Minibinder substitutions against stage V sporulation protein G

The binder covers a surface of bacterial stage V sporulation protein G where strands and loops present nonpolar Ile38, Phe45, Ala47, Met48 and Leu93 alongside basic Arg17, Lys52, Arg67 and Arg106.

Target sequence: MKISEVRVKLVSNKDIRLKAFCSITIDNEFVVREIKVIEGTSGFFVAMPSRKMTDHCGKCGGKNHLRAKFCNNCGAKLKENRARKDIKGKMKLHADIAHPINGECRQRIQEKVTAAFNEEMDKSNQSGNKPVEIEKPNDDVPEVITStarting binder, a helical design of 66 residues: GRQLTEDDLEKLLEYADNPYQVREIFEGLDPDRKGRVPVSEFIEVFEIVLGDDYEARAYLYALYNQ

In silico complex, binder last:
């Protein structure tokens, strides 16, 4: 497989180690989104996407993390221990979405994403670009709630 | 400070909800393959990526406080 495109969104953030969200296009046919660039002491590396498991409030239908004790939308008390358990009895709070299954693929993704990230950082530094406070994609919900 | 070793990692993986990402973080922070990562640095990244895996988190903080 070949990585045909990498798109980088730099994070203007309060979190010093999370530097970017990225997507990769594979063979001009398949896209993986929400790949993260993380800063370590020894350099940047890539984290693959995952999703926090959620459920819906029985009173208002609002989406809540499985550990939440009160609905973030209406304040109703939520049941404890709502997470489904896997066949081994472990509580499932995160779901893996996509990851490379061998070292060569992982290395290829890391090299391509890191190179694109460094290139985007260089562009940002040269132009002095500051994002026009564009937040992560999920801001359309709060309009209804408050 | 305290180092998280490959042996510590293997024990941590038994508690992890997402063992792939726990290993991903360890390997990302150990590019020279020294087999160890400062526990404080591992915790910082773990909190960003996997902060809600509280069983793995509890084990990790128990190691840090030793």
């Amino acid at each position: 497989m070949k990585i045909s495109e990498v798109r980088v969104k730099l994070v203007s953030n309060k979190d010093i180690r999370l530097k970017a969200f990225c997507s990769i296009t594979i063979d001009n046919e398949f896209v993986v989104r929400e790949i993260k660039v993380i800063e370590g002491t020894s350099g940047f590396f890539v984290a693959m996407p995952s999703r926090k498991m959620t459920d819906h409030c029985g009173k208002c239908g609002g989406k809540n993390h499985l550990r939440a004790k009160f609905c973030n939308n209406c304040g109703a008390k939520l049941k404890e221990n709502r997470a489904r358990k896997d066949i081994k009895g472990k509580m499932k709070l995160h779901a893996d979405i996509a990851h490379p299954i061998n070292g060569e693929c992982r290395q290829r993704i890391q090299e391509k994403v890191t190179a694109a990230f460094n290139e985007e950082m260089d562009k940002s530094n040269q132009s002095g670009n500051k994002p026009v406070e564009i937040e992560k994609p999920n801001d359309d919900v709060p309009e209804v709630i408050t | 400070g305290r180092q998280l070793t490959e042996d510590d990692l293997e024990k941590l993986l038994e508690y992890a909800d997402n063992p792939y990402q726990v290993r991903e973080i360890f390997e990302g922070l150990d590019p020279d393959r020294k087999g160890r990562v400062p526990v404080s640095e591992f915790i910082e990244v773990f909190e960003i990526v996997l902060g809600d895996d509280y069983e793995a988190r509890a084990y990790l903080y128990a190691l840090y406080n030793q």

All structures and effects on binding described here are computed, not measured. Each variant is made from the template, meaning the best design so far, and compared with it. Substitutions are always in the binder, and the residues they contact belong to the target.

1. The substitution p.Glu14Asp shortens a helix 1 residue whose backbone hydrogen-bonds to target Lys90. Predicted binding is essentially unchanged, and the template stays. Asp14 forms a salt bridge with target Lys88 instead, apparently an even trade.

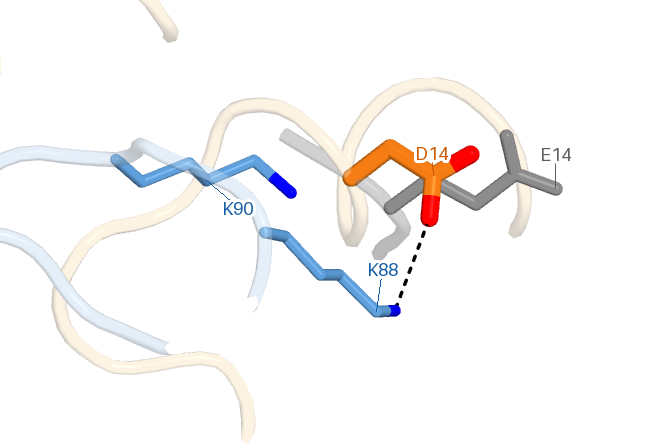
Binder p.Glu14Asp near target Lys88 and Lys90, with the old side chain gray, the new one orange and target residues blue. Throughout, dashed lines are the polar contacts of just the one model drawn; a bond that most other predictions lack is treated as absent in the text.

2. This variant combines p.Asp17Gly, p.Ile48Asn, p.Asp52Ser and p.Glu55Asp. Loop residue Asp17 lies along target Lys92 to His94, hydrogen-bonding to the backbone; Ile48 rests against Arg17, Asp52 pairs with Lys52, and Glu55 grazes Arg67. The variant scores far below the template. No reliable binding mode emerges, possibly because two loop carboxylates that grip the target disappear together.

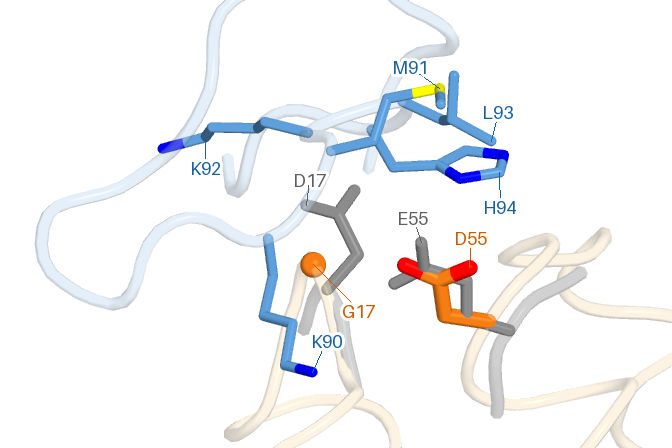
Binder p.Asp17Gly and p.Glu55Asp with target Lys90 to His94.

3. Here p.Gln21Asn and p.Ile25Tyr in helix 2 join p.Val45Gln and p.Gly51Asp. Gln21 hydrogen-bonds to target Ser50 and the Met48 backbone, Ile25 skims Phe45, Val45 sits against Ile38, and Gly51 has no lasting contact. Predicted binding is greatly reduced, and the binder's placement is uncertain. Extra bulk and polarity at the nonpolar patch may contribute.

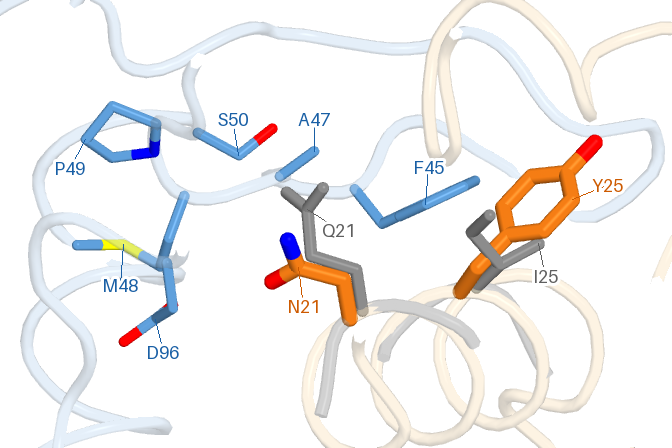
Binder p.Gln21Asn and p.Ile25Tyr near target Phe45, Met48 and Ser50.

4. In helix 3, p.Glu44Lys reverses the charge of a residue salt-bridged to target Arg17. It is expected to reduce affinity. The new contacts cannot be assigned, but replacing attraction to arginine with repulsion is a likely cause.

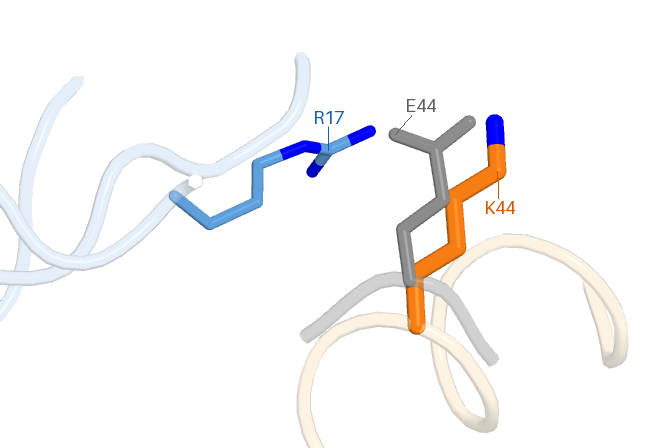
Binder p.Glu44Lys beside target Arg17.

5. The pair p.Gly28Ser and p.Tyr54Ser changes a helix 2 glycine that brushes target Phe45 and a helix 4 ring lying against Arg67 and Met91. The variant scores below the template and has no dependable modelled arrangement. Lost aromatic packing or crowding near Phe45 could be responsible.

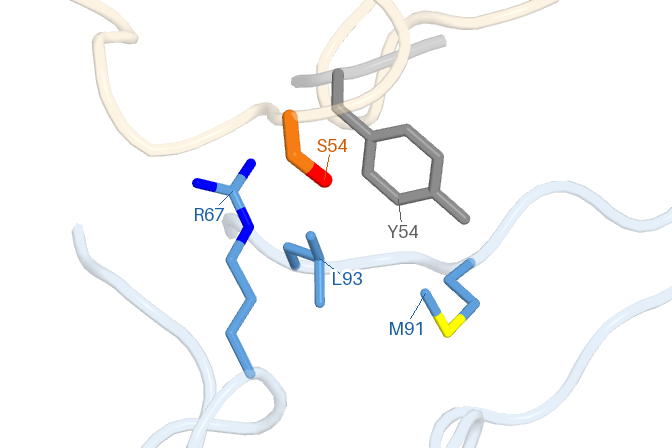
Binder p.Tyr54Ser with target Arg67, Met91 and Leu93.

6. With p.Asp17Gln, a longer, neutral amide replaces the carboxylate bonded to the backbone of target Leu93 and His94. Predicted binding is about the same, so the template keeps Asp17. Gln17 preserves those hydrogen bonds and also reaches the Met91 backbone, suggesting that hydrogen bonding matters more than charge here in this template.

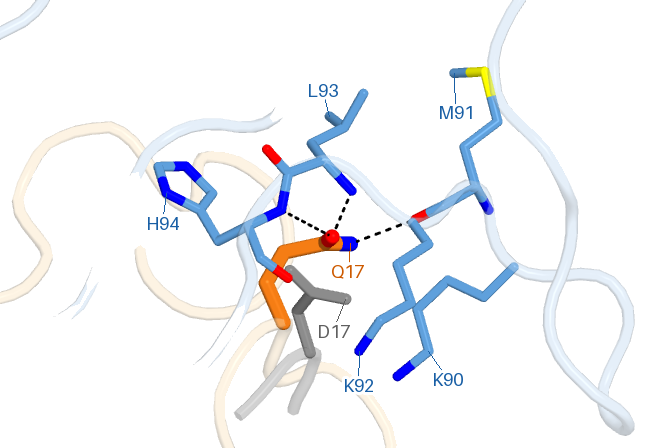
Binder p.Asp17Gln alongside target Lys90 to His94.

7. Both p.Ala16Gly and p.Leu29Ala trim side chains: Ala16 lightly contacts target Lys90, and Leu29 leans on Phe45. Together they are predicted to destabilize the complex, leaving its geometry unclear. Alanine may be too short to cover the aromatic ring, and glycine may loosen the binder's loop.

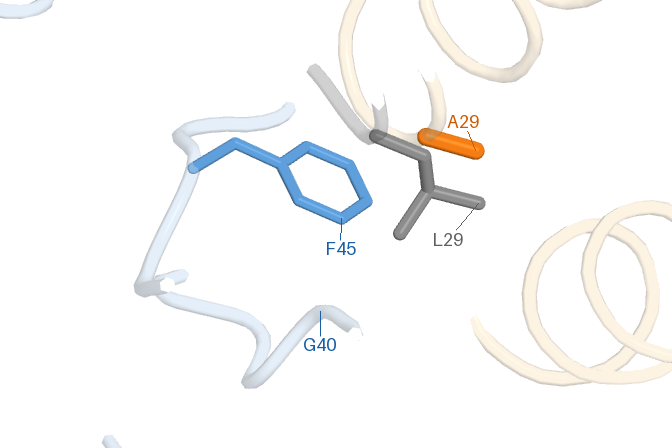
Binder p.Leu29Ala near target Gly40 and Phe45.

8. In the loop after helix 3, p.Leu50Asn and p.Gly51Pro replace a leucine that grazes target His94 and a glycine with no regular partner. Predicted binding is improved, and both enter the template. Neither gains a contact, and binder Gln21 loses its hydrogen bonds, so contacts do not explain the gain. Proline may stiffen the loop, although its effect is not isolated.

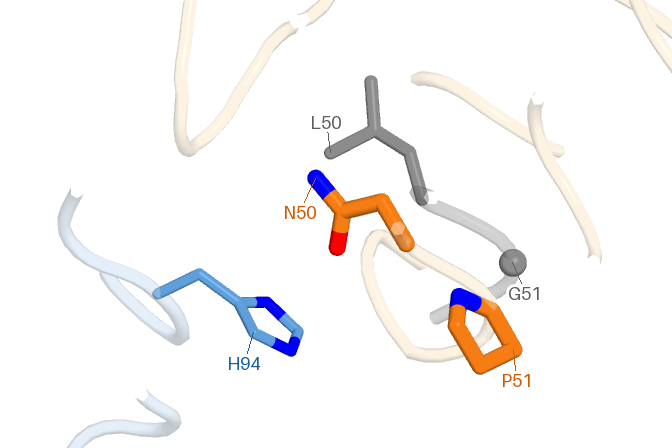
Binder p.Leu50Asn and p.Gly51Pro near target His94.

9. This variant carries p.Asp17Glu, p.Asn50Asp, p.Asp52Pro and p.Ala56Gly. Asp17 rests on target Leu93 and His94, Asn50 skims His94, Asp52 forms a salt bridge with Lys52, and Ala56 has no stable contact. The set is expected to reduce affinity sharply, and the binder cannot be placed reliably. Proline cannot pair with lysine and may distort the loop, but the other changes could also contribute.

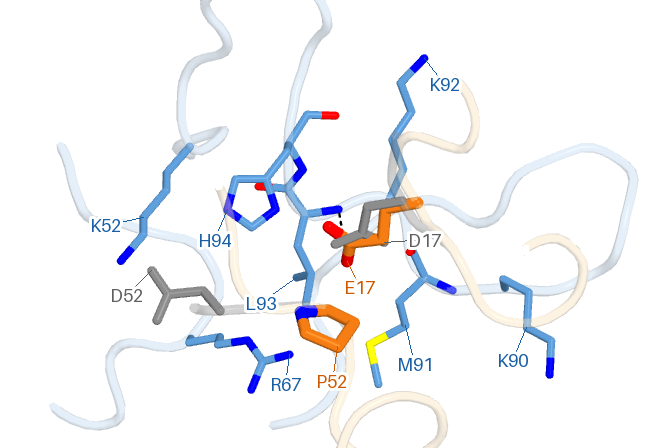
Binder p.Asp17Glu and p.Asp52Pro with target Lys52, Arg67, Leu93 and His94.

10. In helix 3, p.Ile48Asp puts a carboxylate where isoleucine lies against target Arg17 and Leu18. The variant scores above the template and replaces it. Asp48 contacts Ile16 and hydrogen-bonds to the Arg17 backbone, probably suiting this basic loop better than a hydrocarbon does. Meanwhile, the salt bridge to target Arg106 passes from binder Glu27 to Glu24.

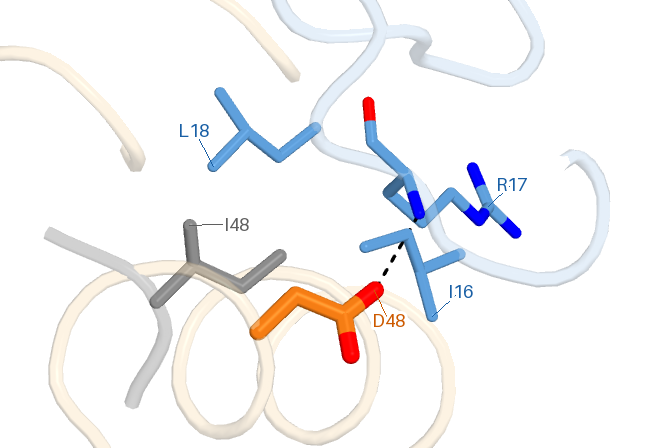
Binder p.Ile48Asp beside target Ile16, Arg17 and Leu18.

11. Amide and acid trade places in p.Asn18Asp and p.Asp48Asn. Loop residue Asn18 hydrogen-bonds to target Ser50 and touches His94, while Asp48 holds Ile16 and the Arg17 backbone. Predicted binding is reduced. Asp18 keeps the same partners; Asn48 keeps the backbone bond but loses Ile16, and binder Val49 leaves target Ile38. With both hydrogen bonds intact, charge placement or packing may account for the difference.

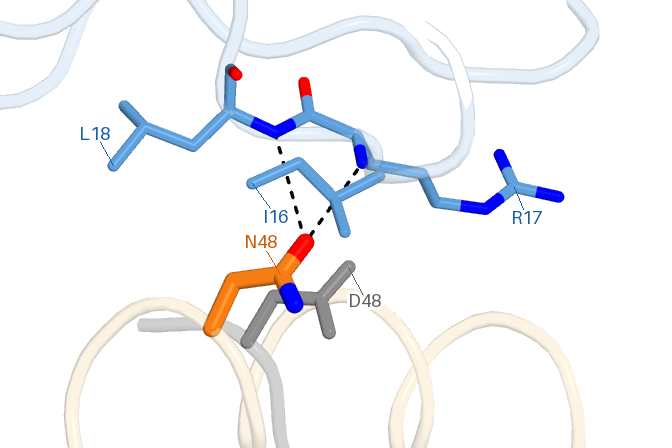
Binder p.Asp48Asn beside target Ile16, Arg17 and Leu18.

12. Aromatic rings arrive with p.Gly28Phe and p.Val45Tyr, where glycine brushes target Phe45 and valine sits against Arg17 and Ile38. They are predicted to destabilize the complex substantially. Phe28 meets target Phe44, Phe45 and Gln110, and Tyr45 bonds to the backbone of Gly40, Ser42 and Gly43. However, the binder shifts, and its Glu24 loses Ala47 packing and the Met48 backbone bond. The added bulk seems to displace more useful contacts than it creates.

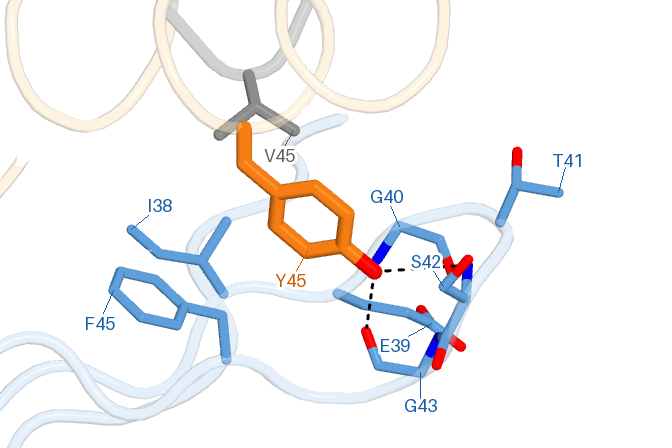
Binder p.Val45Tyr with target Ile38 to Gly43 and Phe45.

13. Here p.Glu14Tyr, p.Asp17Lys, p.Leu29Gln and p.Val45Ala come together. Glu14 touches target Lys90, Asp17 now pairs with Arg67, Leu29 covers Phe45, and Val45 meets Arg17 and Ile38. The variant scores far below the template, with no trustworthy binding geometry. Repulsion between binder Lys17 and target Arg67, and poorer nonpolar packing, are plausible causes.

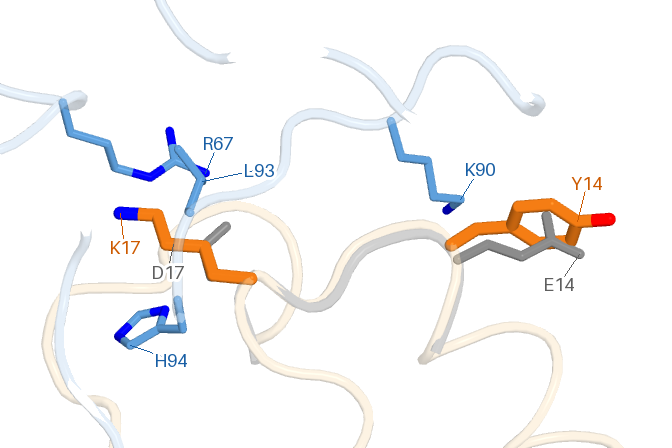
Binder p.Asp17Lys and p.Glu14Tyr near target Arg67, Lys90, Leu93 and His94.

14. In helix 2, p.Glu24Ser and p.Ile25Val shorten adjacent residues. Glu24 lies against target Ala47, bonds to the Met48 backbone and pairs with Arg106; Ile25 only grazes Phe45. Predicted binding is strongly reduced. Ser24 retains just Ala47, while Val25 remains marginal. Serine probably lacks the reach and charge needed, though the two effects are not separated.

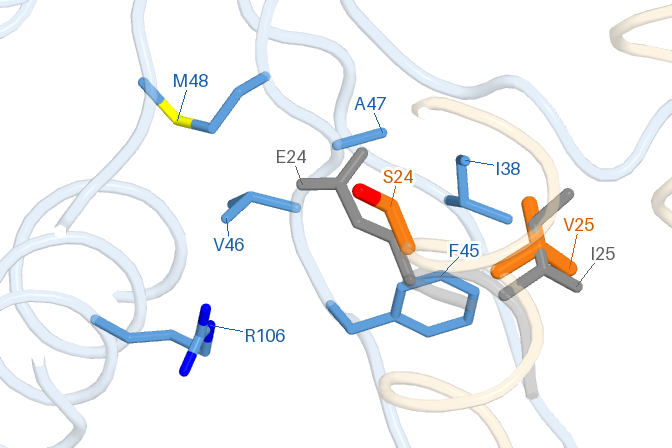
Binder p.Glu24Ser and p.Ile25Val with target Phe45, Ala47, Met48 and Arg106.

15. This variant combines p.Gln21Leu, p.Ser40Ala, p.Phe46His and p.Tyr59Phe. Gln21 lightly contacts target Lys36 and Ser50, and the others have no persistent target partner. The set is expected to enhance affinity and is carried forward. Leu21 merely skims Ala47, but binder Tyr20 moves from target His99 and Arg106 onto Ser50, His94 and Ala95. The benefit may be indirect, and no single substitution can be credited.

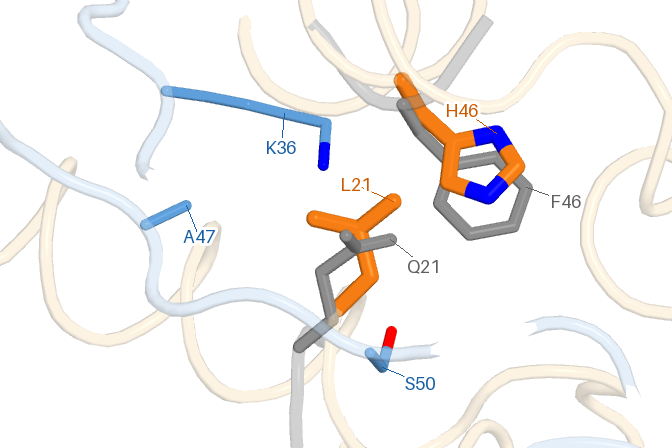
Binder p.Gln21Leu and p.Phe46His with target Lys36, Ala47 and Ser50.

16. In helix 1, p.Glu6Asp and p.Glu14Leu alter a residue without a lasting target contact and one that now just brushes target Lys90. The variant scores above the template and succeeds it. Contacts are unchanged and offer no explanation.

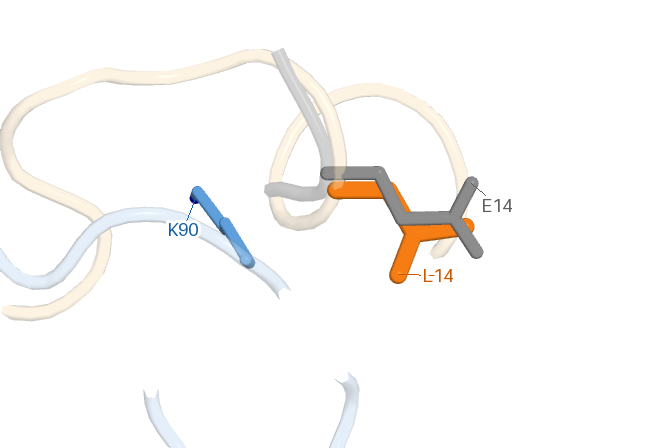
Binder p.Glu14Leu near target Lys90.

17. The pair p.Asp17Gly and p.Gly28Ser removes a side chain that pairs with target Arg67 and rests on Leu93, and adds one at the edge of Phe45. Predicted binding is greatly reduced, and the binder's position is unresolved. Losing the Asp17 anchor may be costly, although both substitutions also appear in earlier lower-scoring variants and neither is tested alone.

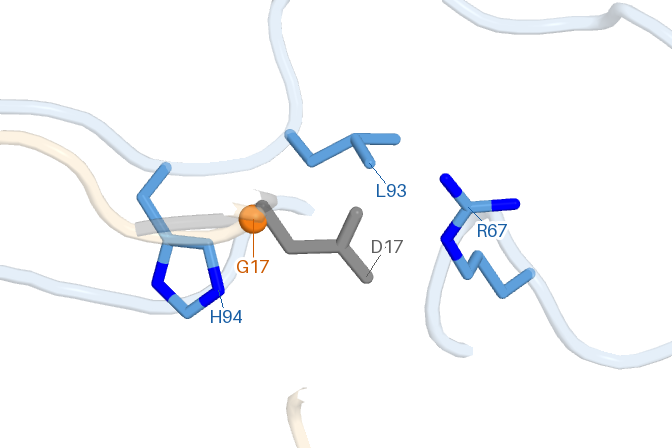
Binder p.Asp17Gly with target Arg67, Leu93 and His94.

The best design is variant 16, which scores far above the start and has a confidently predicted interface. It carries p.Glu6Asp, p.Glu14Leu, p.Gln21Leu, p.Ser40Ala, p.Phe46His, p.Ile48Asp, p.Leu50Asn, p.Gly51Pro and p.Tyr59Phe.

Final sequence: GRQLTDDDLEKLLLYADNPYLVREIFEGLDPDRKGRVPVAEFIEVHEDVNPDDYEARAFLYALYNQ

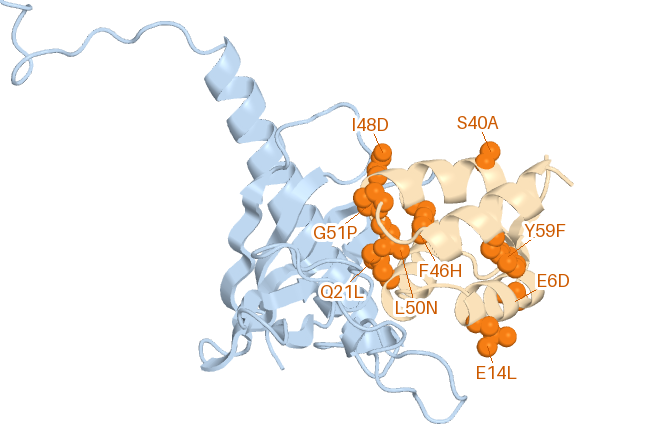
The whole final complex, with the target pale blue, the binder pale orange and side chains that differ from the start as orange spheres.

The predictions favor acidic binder residues facing the target's basic ones: Asp17 at Arg67, Glu24 at Arg106, Glu44 at Arg17 and Asp52 at Lys52. Glutamine is tolerated at binder position 17 in the starting design. They also favor side chains that hydrogen-bond to the target backbone, as Glu24 does at Met48, Glu41 at Thr41 and Asp48 at Arg17. Binder Asn18 and Tyr20 supply an amide and a ring around target Ser50 and His94, while medium-sized nonpolar Leu29, Val45 and Val49 cover target Phe45, Arg17 and Ile38, respectively.

The predictions disfavor a positive charge at binder position 44. On the weaker evidence of combined substitutions, they also disfavor glycine or lysine at 17, losing the acids at 24, 48 or 52, a small or polar residue at 29, and replacing Gly28 or Val45, even with rings that add contacts.